# Tuning a nanobody against an ACT domain-containing protein

The target was an ACT domain-containing protein from Alphaproteobacteria.

Target sequence: MATSNTNTGEAGTPENDGAPPVACFSVLTEADPSAVPRVLEIFALRDLIPSQIHVTRSGGDNVRAPESELTIDVQVSGVGRDASEAIARKLRAIICVHSVLTSERQPHSSL

Starting nanobody, numbered sequentially rather than by an antibody scheme: EVQLQASGGGLVQAGGSLRLSCAASGRTRRLLGMAWFRQAPGKEREFVTAITWLAGFTSYTDSVKGRFTISRDNAKNTVYLEMNSLKPEDTAVYYCATLKGSGSLSGLKEEDIAYWGQGTQVTVSS

Folding the sequences together gives this model.
């Protein structure tokens, strides 16, 4: 098995071996052609392959409008809290980035 | 500027349910997510739950986990809070809020909030 993402299941977990948590990075940027590549490079440099990437231009369809911005949501599995904070710090350092909100989806909730 | 209109509060018996809604209007272009906070009499306003706008990731304070569900309708710029198995301890004014996009969804504080709604009263009688 050549995957770098290893599930360490403990014996006796009920019905689920547990998918790794999914971290989401919600990034607000200027509507700049370089914004999406710069944001994604942060993940590539960490050898991370996002499971989903969603990009929406907020504020309408006029790319010349100064209030146009991009919302970039990057979802990545298998990233712990410390790694998420490190990634968020790198994202916030990108000049065109206004803000970064981190969140995570809990593993399966078979309570 | 963003305006937030919360509704759906009221009086309910313990064990009952309520559904709150909060509609955002104005300049909603920078909406990364929305949250619910609550303030009981004599207490500081506290985080309840939040949701990210695009992907719908959620976070809940421990005391409401499993009982409350946040959801959103992007087309209506609206978030909802379904509150089930209500307890007298849930009595508070509930405020919806928009997020600045600082920090983590699971650790939101008032400093992470861009705009606040007026609040809606929820009273849970025993």
């Amino acid at each position: 098995m050549a995957t770098s993402n290893t599930n360490t299941g403990e014996a006796g977990t009920p019905e689920n071996d547990g998918a790794p948590p999914v971290a989401c990075f919600s990034v607000l940027t200027e509507a700049d052609p370089s914004a999406v590549p710069r944001v994604l490079e942060i993940f590539a440099l960490r050898d991370l392959i996002p499971s989903q990437i969603h990009v929406t231009r907020s504020g309408g369809d006029n790319v010349r409008a100064p209030e146009s911005e991009l919302t970039i949501d990057v979802q990545v599995s298998g990233v712990g809290r410390d790694a998420s904070e490190a990634i968020a710090r790198k994202l916030r350092a990108i000049i065109c980035v206004h803000s970064v909100l981190t969140s995570e989806r809990q593993p399966h909730s078979s309570l | 500027e963003v305006q937030l209109q919360a509704s759906g509060g009221g009086l309910v018996q313990a064990g009952g349910s309520l559904r709150l809604s909060c509609a955002a209007s104005g300049r909603t272009r920078r909406l990364l997510g929305m949250a619910w906070f609550r303030q009981a009499p004599g207490k500081e306003r506290e985080f309840v739950t939040a949701i990210t706008w695009l992907a719908g990731f959620t976070s809940y304070t421990d005391s409401v986990k499993g009982r409350f569900t946040i959801s959103r309708d992007n087309a209506k710029n609206t978030v909802y809070l379904e509150m089930n198995s209500l307890k007298p301890e849930d009595t508070a004014v509930y405020y919806c809020a928009t997020l600045k996009g600082s920090g983590s969804l699971s650790g939101l504080k008032e400093e992470d909030i861009a705009y606040w709604g007026q609040g809606t009263q929820v009273t849970v009688s025993s």

All structures and binding outcomes described here were predicted by computer, and none was measured.

## CDR3 and the target strand around Val100

The first mutant was L32V+G101V+G103R. The binder's Leu32, in CDR1, had only grazed the target. In CDR3, Gly101 had made backbone-to-backbone hydrogen bonds with target Val100 and Leu101, and Gly103 had done the same with target Thr102. Owing to these mutations, the complex was predicted to weaken. No reliable bound pose emerged. New side chains may have crowded the closely paired backbones, though no single mutation could be blamed.

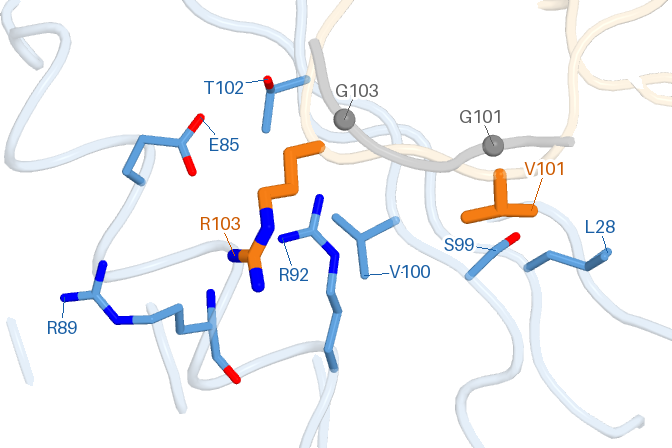
G103R and G101V laid onto the earlier pose, with old side chains gray, new ones orange and target residues, including Arg92, Val100 and Thr102, blue. Each close-up shows one of several predicted models, with close polar atoms joined by dashes; a bond that most other predictions lack is treated as absent in the text.

G101T changed only the binder glycine that paired with target Val100 and Leu101. Against this target, it was predicted to be an impairment. The mutant could not be placed with confidence. Glycine allows close approaches and backbone angles that branched threonine resists, and the loop may have depended on that freedom.

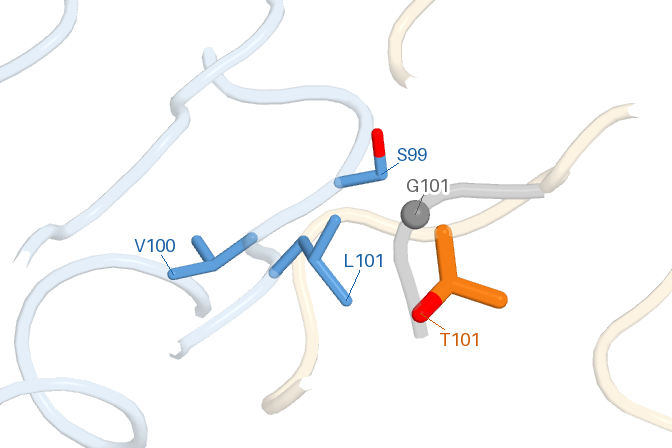
G101T laid onto the earlier pose beside target Ser99, Val100 and Leu101.

F57K+G101D altered the same glycine along with Phe57 in CDR2, whose ring had rested against target Val22, Cys24, Gln75, Ser103, Glu104 and Arg105. Predicted binding after these mutations was weaker. There was no dependable pose to inspect, but both put a charge where the chains had met closely, and shielding a charge from water is usually costly.

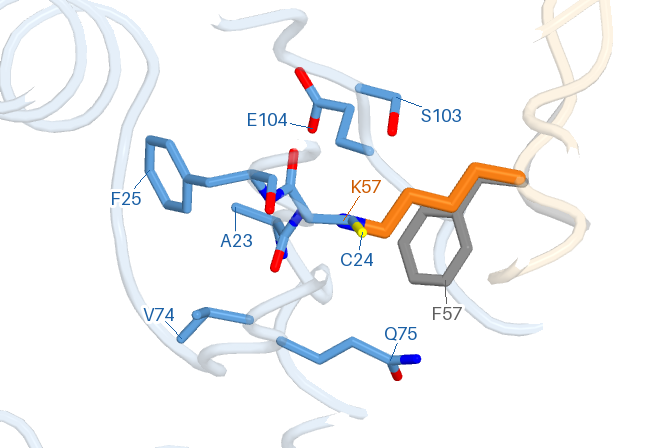
F57K laid onto the earlier pose near target Cys24, Gln75, Ser103 and Glu104.

L99I+G101Q+S104D stayed within CDR3. Flanking Gly101, the binder's Leu99 had brushed target Leu101, and its Ser104 had brushed target Leu101 and Thr102. The prediction placed this mutant below the starting design. Its position on the target was uncertain. Every mutant up to here had replaced Gly101, which made that loss a plausible common cause, although only G101T had tested it alone.

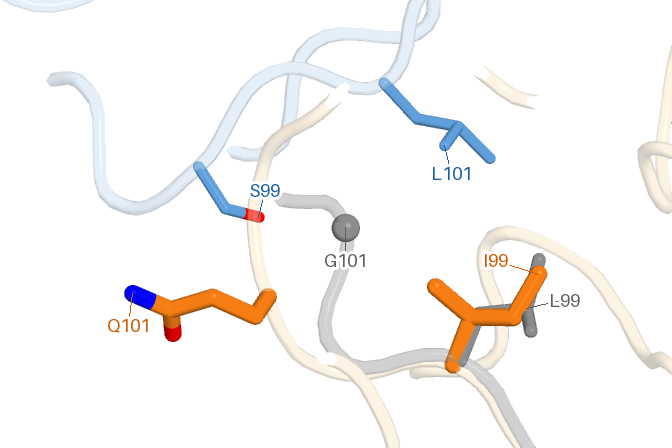
G101Q and L99I with target Ser99 and Leu101.

G103N+S104N replaced the binder glycine bonded to target Thr102 and the lightly touching serine next to it. With these mutations, the binder's modelled hold loosened. No clear binding arrangement was found. Position 103 may also have had little room for a side chain, but its effect could not be separated from its neighbour's.

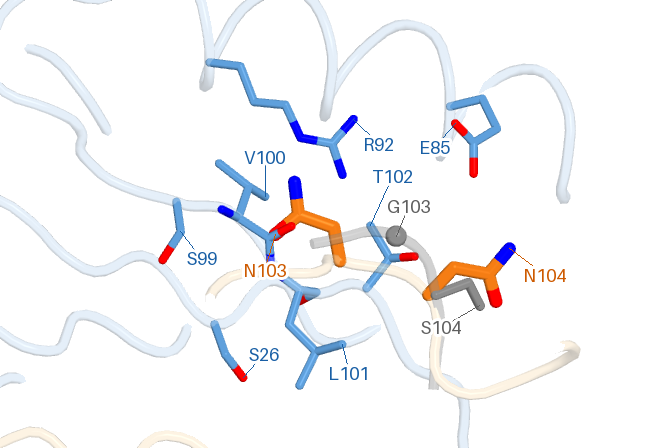
G103N and S104N laid onto the earlier pose near target Arg92, Val100, Leu101 and Thr102.

S102D changed a binder serine that had made only glancing contact with target Arg92, Val100 and Leu101. This mutant was predicted to be a better binder than the starting design, and it became the best design so far. Asp102 formed a salt bridge with Arg92, on a target helix, packed against that residue and target Ser99, and hydrogen-bonded to the backbone of target Val100.

The neighbouring glycines gained backbone hydrogen bonds too, binder Gly101 with target Ser99 and binder Gly103 with target Val100. The carboxylate probably complemented a positive charge that the neutral serine had left unused, and anchoring the loop there may have helped it settle along the strand.

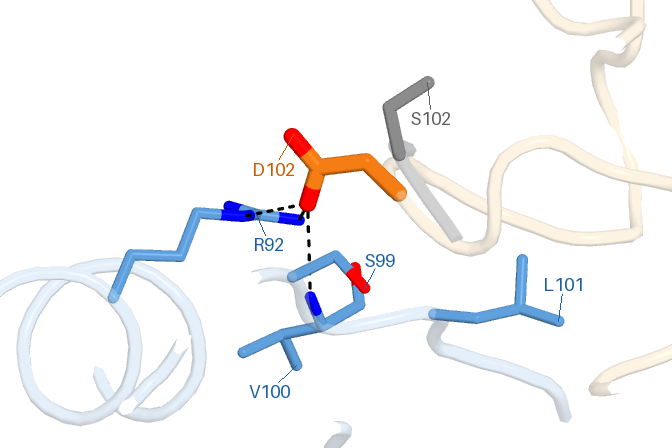
S102D with target Arg92, Ser99, Val100 and Leu101.

## CDR2 and the patch around target Cys24

F57G+D102G, made on the new Asp102 design, removed both the ring that lay across the target's Cys24 patch and the aspartate paired with target Arg92. As a result, the modelled complex weakened. Both glycines merely skimmed the target, and the salt bridge was gone. Binder Ala55 picked up packing against target Cys24 and Gln75, while CDR1 gained some contact and lost some. These adjustments apparently could not make up for the missing side chains.

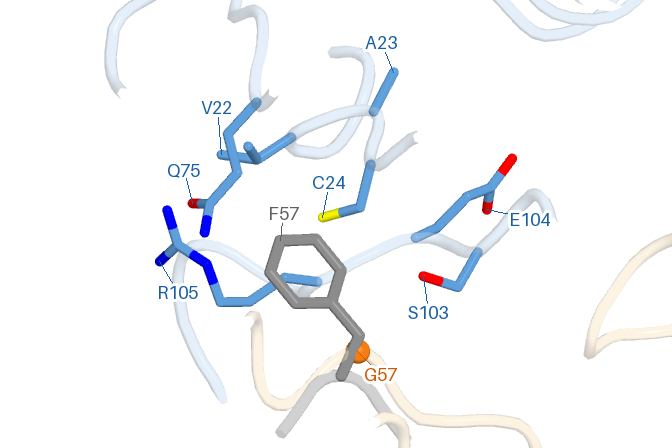
F57G with target Val22, Cys24, Gln75 and Ser103 to Arg105.

F57L kept Asp102 and changed only the binder ring that reached from target Val22 and Cys24 to Arg105. It came out as a large predicted impairment. No trustworthy pose was obtained. Leucine is hydrophobic but smaller and branched, so the patch seemed to need the broad, flat shape of phenylalanine as well as its greasiness.

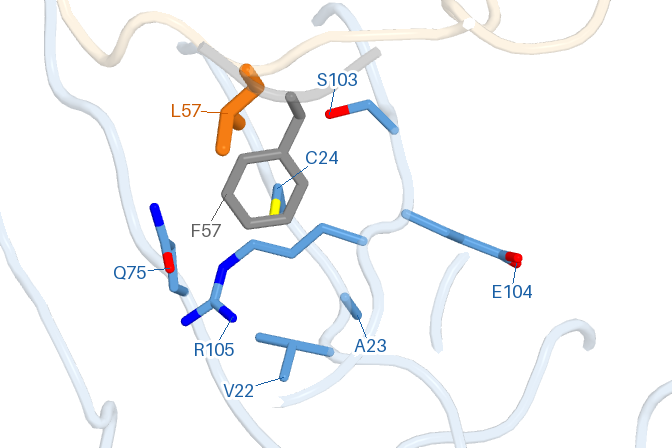
F57L with target Val22, Cys24, Gln75 and Arg105.

F57H put a different flat ring in place of the phenylalanine on that same patch. Computed binding afterwards was far weaker. The binder's placement was again unresolved. Histidine is smaller and much more polar than phenylalanine, which suggested that being aromatic was not enough either.

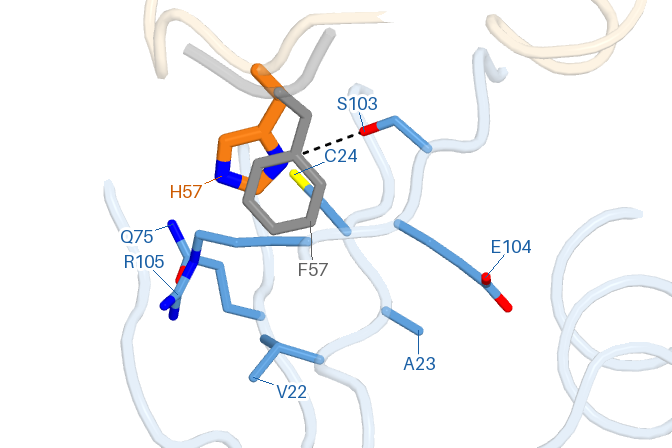
F57H with target Cys24, Gln75, Ser103 and Arg105.

## CDR1, CDR2 and the face of the target sheet

R29S+A55G changed both CDR1 and CDR2. In the best design so far, Arg29 had lain against target Ser58 and formed a salt bridge with target Asp61, while Ala55 had lightly touched target Cys24, Asp73, Gln75 and Arg105. The prediction ranked this mutant above that design, and both mutations were carried forward alongside S102D.

Ser29 only grazed target Ser58 and Thr71, but the backbone of Gly55 hydrogen-bonded to target Asp73, and binder Leu32 gained packing against target Ser26. Smaller side chains may have let the loops sit more snugly on the sheet, outweighing the lost salt bridge. Which mutation mattered more remained open.

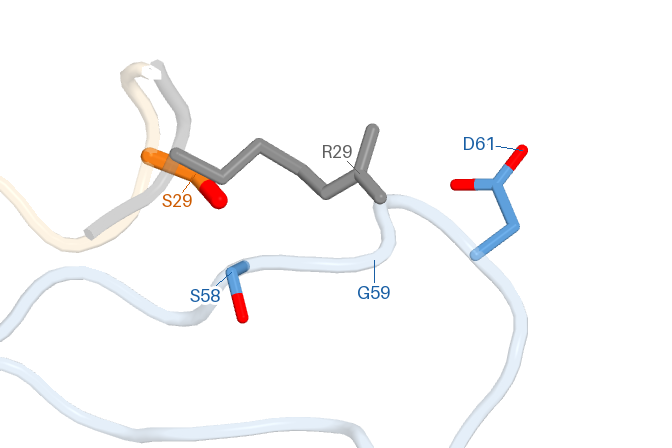
R29S with target Ser58, Gly59 and Asp61.

## The contacts around target Ser103

F57D+L105S replaced the binder's Phe57 ring and its Leu105, in CDR3. Both had packed against target Ser103, and the leucine had also paired its backbone with target Thr102. With these mutations, the predicted grip loosened sharply. The mutant had no convincing pose. Short polar side chains were probably poor substitutes for the hydrophobic ones covering this region, even with target Arg105 nearby as a possible partner for aspartate.

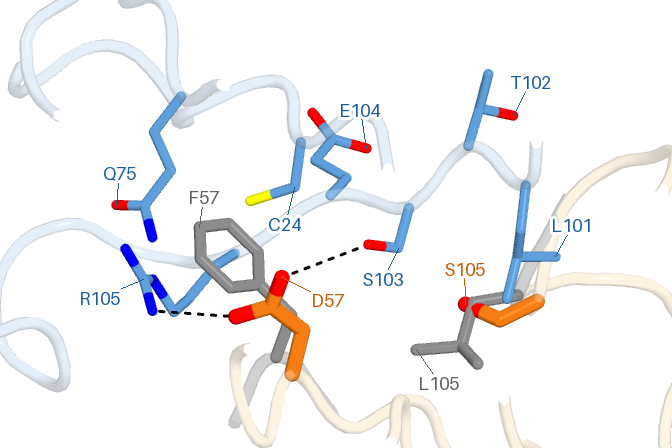
F57D and L105S with target Cys24, Gln75, Thr102, Ser103 and Arg105.

F57Y added just a hydroxyl to the binder ring spanning target Val22, Cys24, Gln75 and Ser103 to Arg105. The mutant was expected to be a poorer binder than the best design so far. Tyr57 still packed against target Cys24, Gln75 and Arg105 and gained a hydrogen bond to Gln75, but it gave up the rest of the patch. Binder Gly101 also lost its hydrogen bonds to target Ser99 and Val100. Accommodating the hydroxyl may have shifted the ring, costing more than the new bond returned.

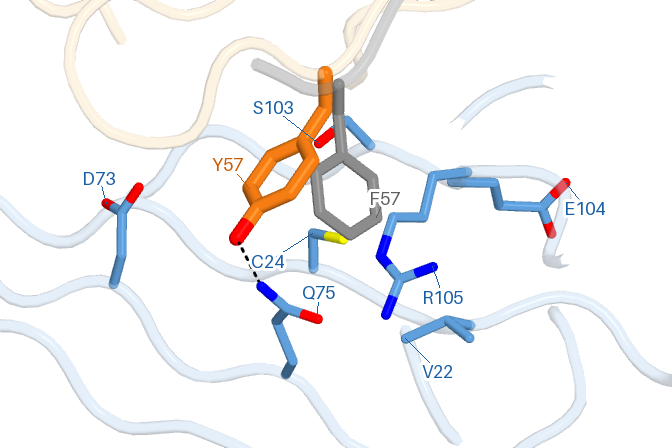
F57Y with target Val22, Cys24, Gln75, Ser103 and Arg105.

S29W+L105K altered the binder serine lying loosely by target Ser58 and Thr71, and the leucine that met target Thr102 and Ser103. Owing to this pair, the complex was predicted to weaken greatly. No firm pose showed why. Tryptophan might have been too bulky, lysine might have brought charge into a contact suited to leucine, or both.

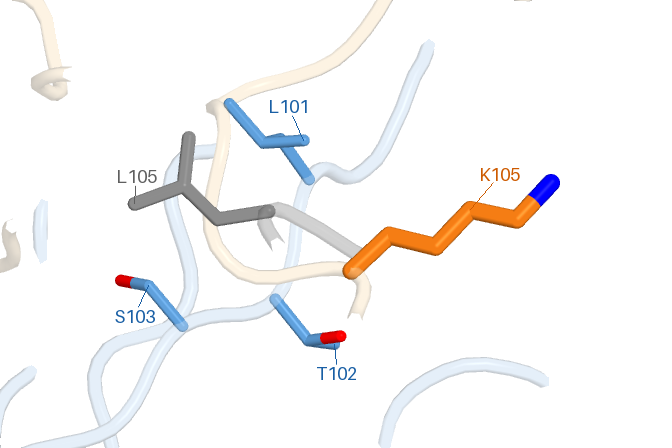
L105K laid onto the earlier pose beside target Leu101, Thr102 and Ser103.

## CDR2 near target Thr71 and Asp73

G55A+S106D restored alanine at the binder glycine bonded to target Asp73 and changed a CDR3 serine that had no lasting target contact. Binding after these mutations was computed to be weaker. Ala55 kept the backbone hydrogen bond and Asp106 found no steady partner, while binder Leu32 lost its packing against target Ser26. Contacts at the mutated positions did not explain the decline.

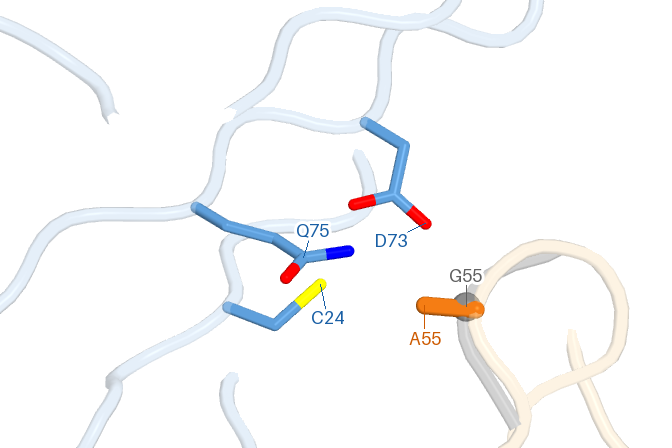
G55A with target Cys24, Asp73 and Gln75.

G33A+L54W+G55A tried that alanine in different company. The binder's Gly33, in CDR1, had made no consistent contact, its Leu54 had rested on target His54, Thr71 and Asp73, and its Gly55 had bonded to target Asp73. The calculation put this mutant above the best design so far, and all three mutations were kept.

Trp54 packed against target Thr56 and Thr71, Ala55 packed against target Asp73, and Ala33 just reached target Leu101. Elsewhere, binder Ser29 gained a hydrogen bond to target Glu69 and binder Arg30 gained packing against target His98, although binder Gly101 lost its backbone hydrogen bonds. The broad indole ring plausibly suited the surface formed by the short threonines, but the gain could be credited only to the combination.

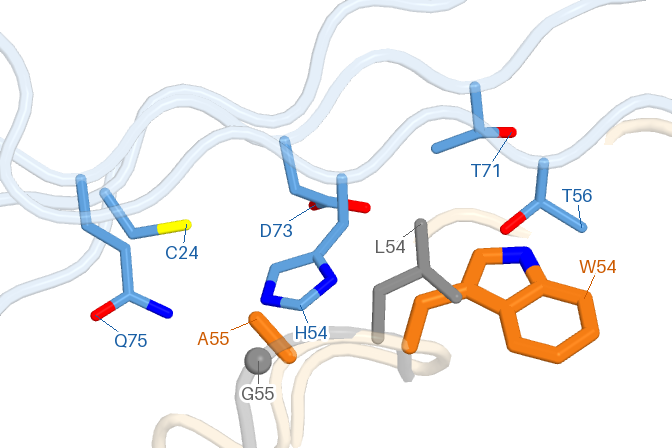
L54W and G55A with target His54, Thr56, Thr71 and Asp73.

W54L+S106D took the binder's tryptophan off target Thr56 and Thr71 and again changed the unengaged Ser106. With this pair, the modelled hold slackened a great deal. Leu54 returned to target His54, Thr71 and Asp73, and binder Ala55 gained a backbone hydrogen bond to Asp73. Asp106 now sat close to the similarly charged target Glu104. Lost ring packing and charge repulsion could both have contributed, and neither mutation was tested alone.

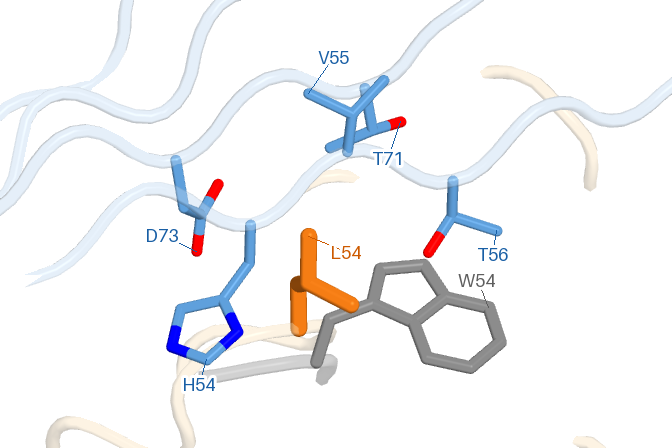
W54L with target His54, Thr56, Thr71 and Asp73.

## CDR2 and CDR3 along target Ser99 to Arg105

G56D+F57L+G101P changed the binder's Phe57 on the Cys24 patch, its Gly56, which had brushed target Arg105, and its Gly101, by then only lightly touching target Ser99 to Leu101. The predicted effect was a severe impairment. Asp56 made no stable contact, Leu57 packed only against target Cys24 and Arg105, and Pro101 grazed target Ser99. Binder Ser104 gained hydrogen bonds to target Thr102, but binder Asp102 lost its salt bridge with target Arg92. F57L had already been damaging alone, and proline may have added to the harm by reshaping CDR3.

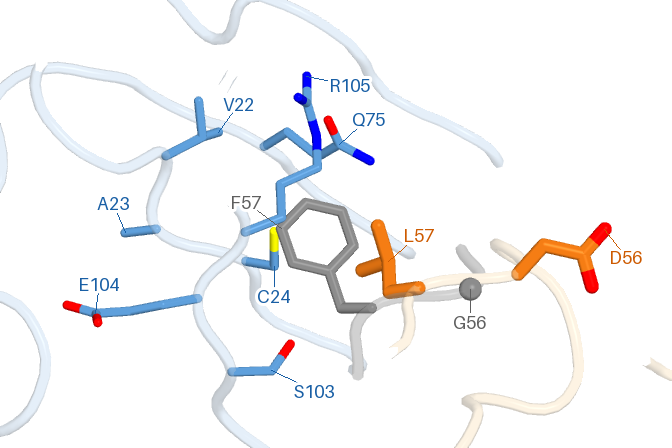
F57L and G56D with target Val22, Cys24, Gln75 and Arg105.

A33G+F57G+L105Q replaced the binder's alanine near target Leu101, its ring on the Cys24 patch and its leucine against target Thr102 and Ser103. This mutant was predicted to be a far poorer binder than the best design so far. It could not be reliably positioned. Losing the hydrophobic side chains around target Ser103 seemed a likelier cause than losing the alanine's faint contact.

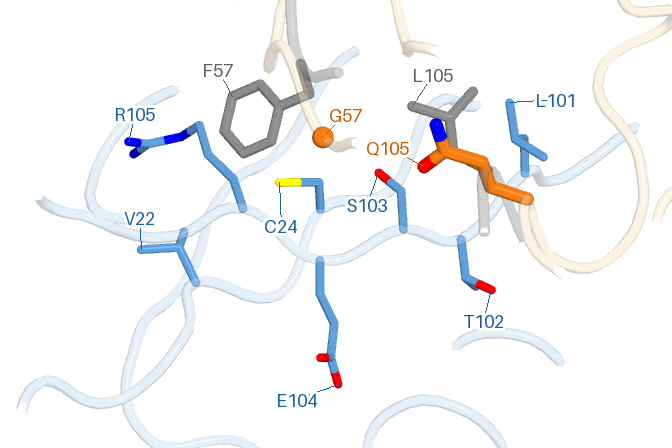
F57G and L105Q with target Val22, Cys24 and Leu101 to Arg105.

L105Q alone changed the binder leucine that packed against target Ser103 and paired its backbone with target Thr102. Owing to this one mutation, the predicted complex weakened markedly. No well-defined pose remained. Glutamine has the same backbone groups and a similar size, so the loss pointed to the shape and nonpolar character of leucine, which may have kept this stretch of CDR3 seated.

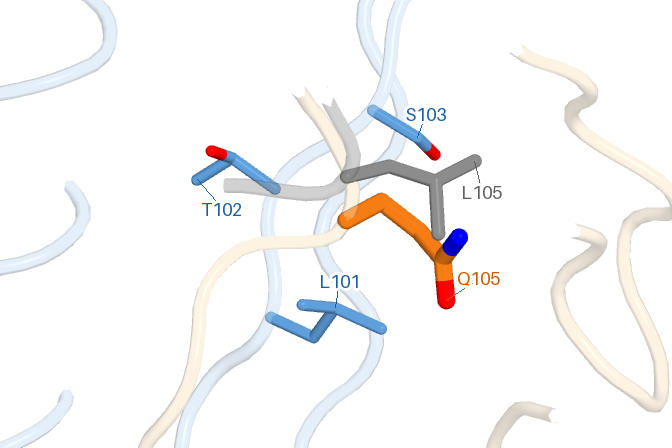
L105Q laid onto the earlier pose beside target Leu101, Thr102 and Ser103.

## The whole interface

The best design overall was the one produced by G33A+L54W+G55A. Relative to the start it carried R29S+G33A+L54W+S102D, since position 55 had returned to alanine. It was predicted to bind far better than the starting nanobody, and its interface was modelled with confidence.

Final sequence: EVQLQASGGGLVQAGGSLRLSCAASGRTSRLLAMAWFRQAPGKEREFVTAITWWAGFTSYTDSVKGRFTISRDNAKNTVYLEMNSLKPEDTAVYYCATLKGDGSLSGLKEEDIAYWGQGTQVTVSS

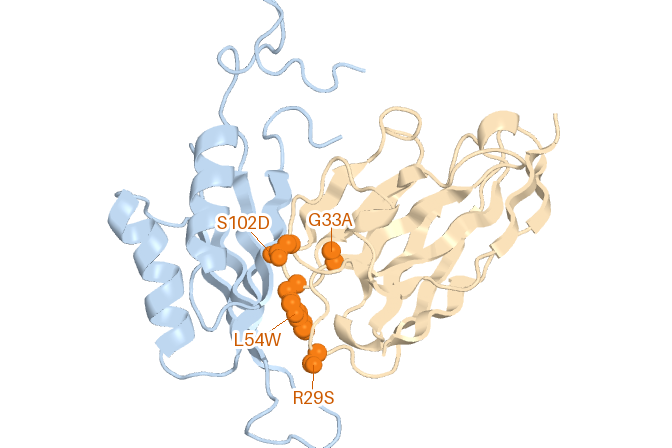
The whole final complex, with the target pale blue, the binder pale orange and the side chains that differ from the start shown as orange spheres.

In CDR3, the predictions favored a loop that paired its backbone with the target strand at Val100 and Thr102, through binder Gly103 and Leu105. They favored aspartate at binder position 102, facing target Arg92, which was the only gain traced to a single mutation. Leucine was preferred at binder position 105, and every mutant with a polar or charged residue there fared much worse. Glycine looked safest at binder positions 101 and 103, although 103 was never changed alone.

In CDR2, they favored phenylalanine at position 57, spread across target Val22, Cys24, Gln75 and Ser103 to Arg105. Tyrosine fell short, and leucine and histidine fell far short. Tryptophan at binder position 54, over target Thr56 and Thr71, and small residues at 29, 33 and 55 were favored as parts of combinations. CDR1 completed the modelled interface, with Arg30 forming a salt bridge to target Glu69 and Leu32 lying against target Ser26, Leu28, Thr71 and Leu101.

The predictions argued against trading close hydrophobic packing for polar groups, adding side chains to those CDR3 glycines and, more tentatively, placing an acid at binder position 106 near target Glu104.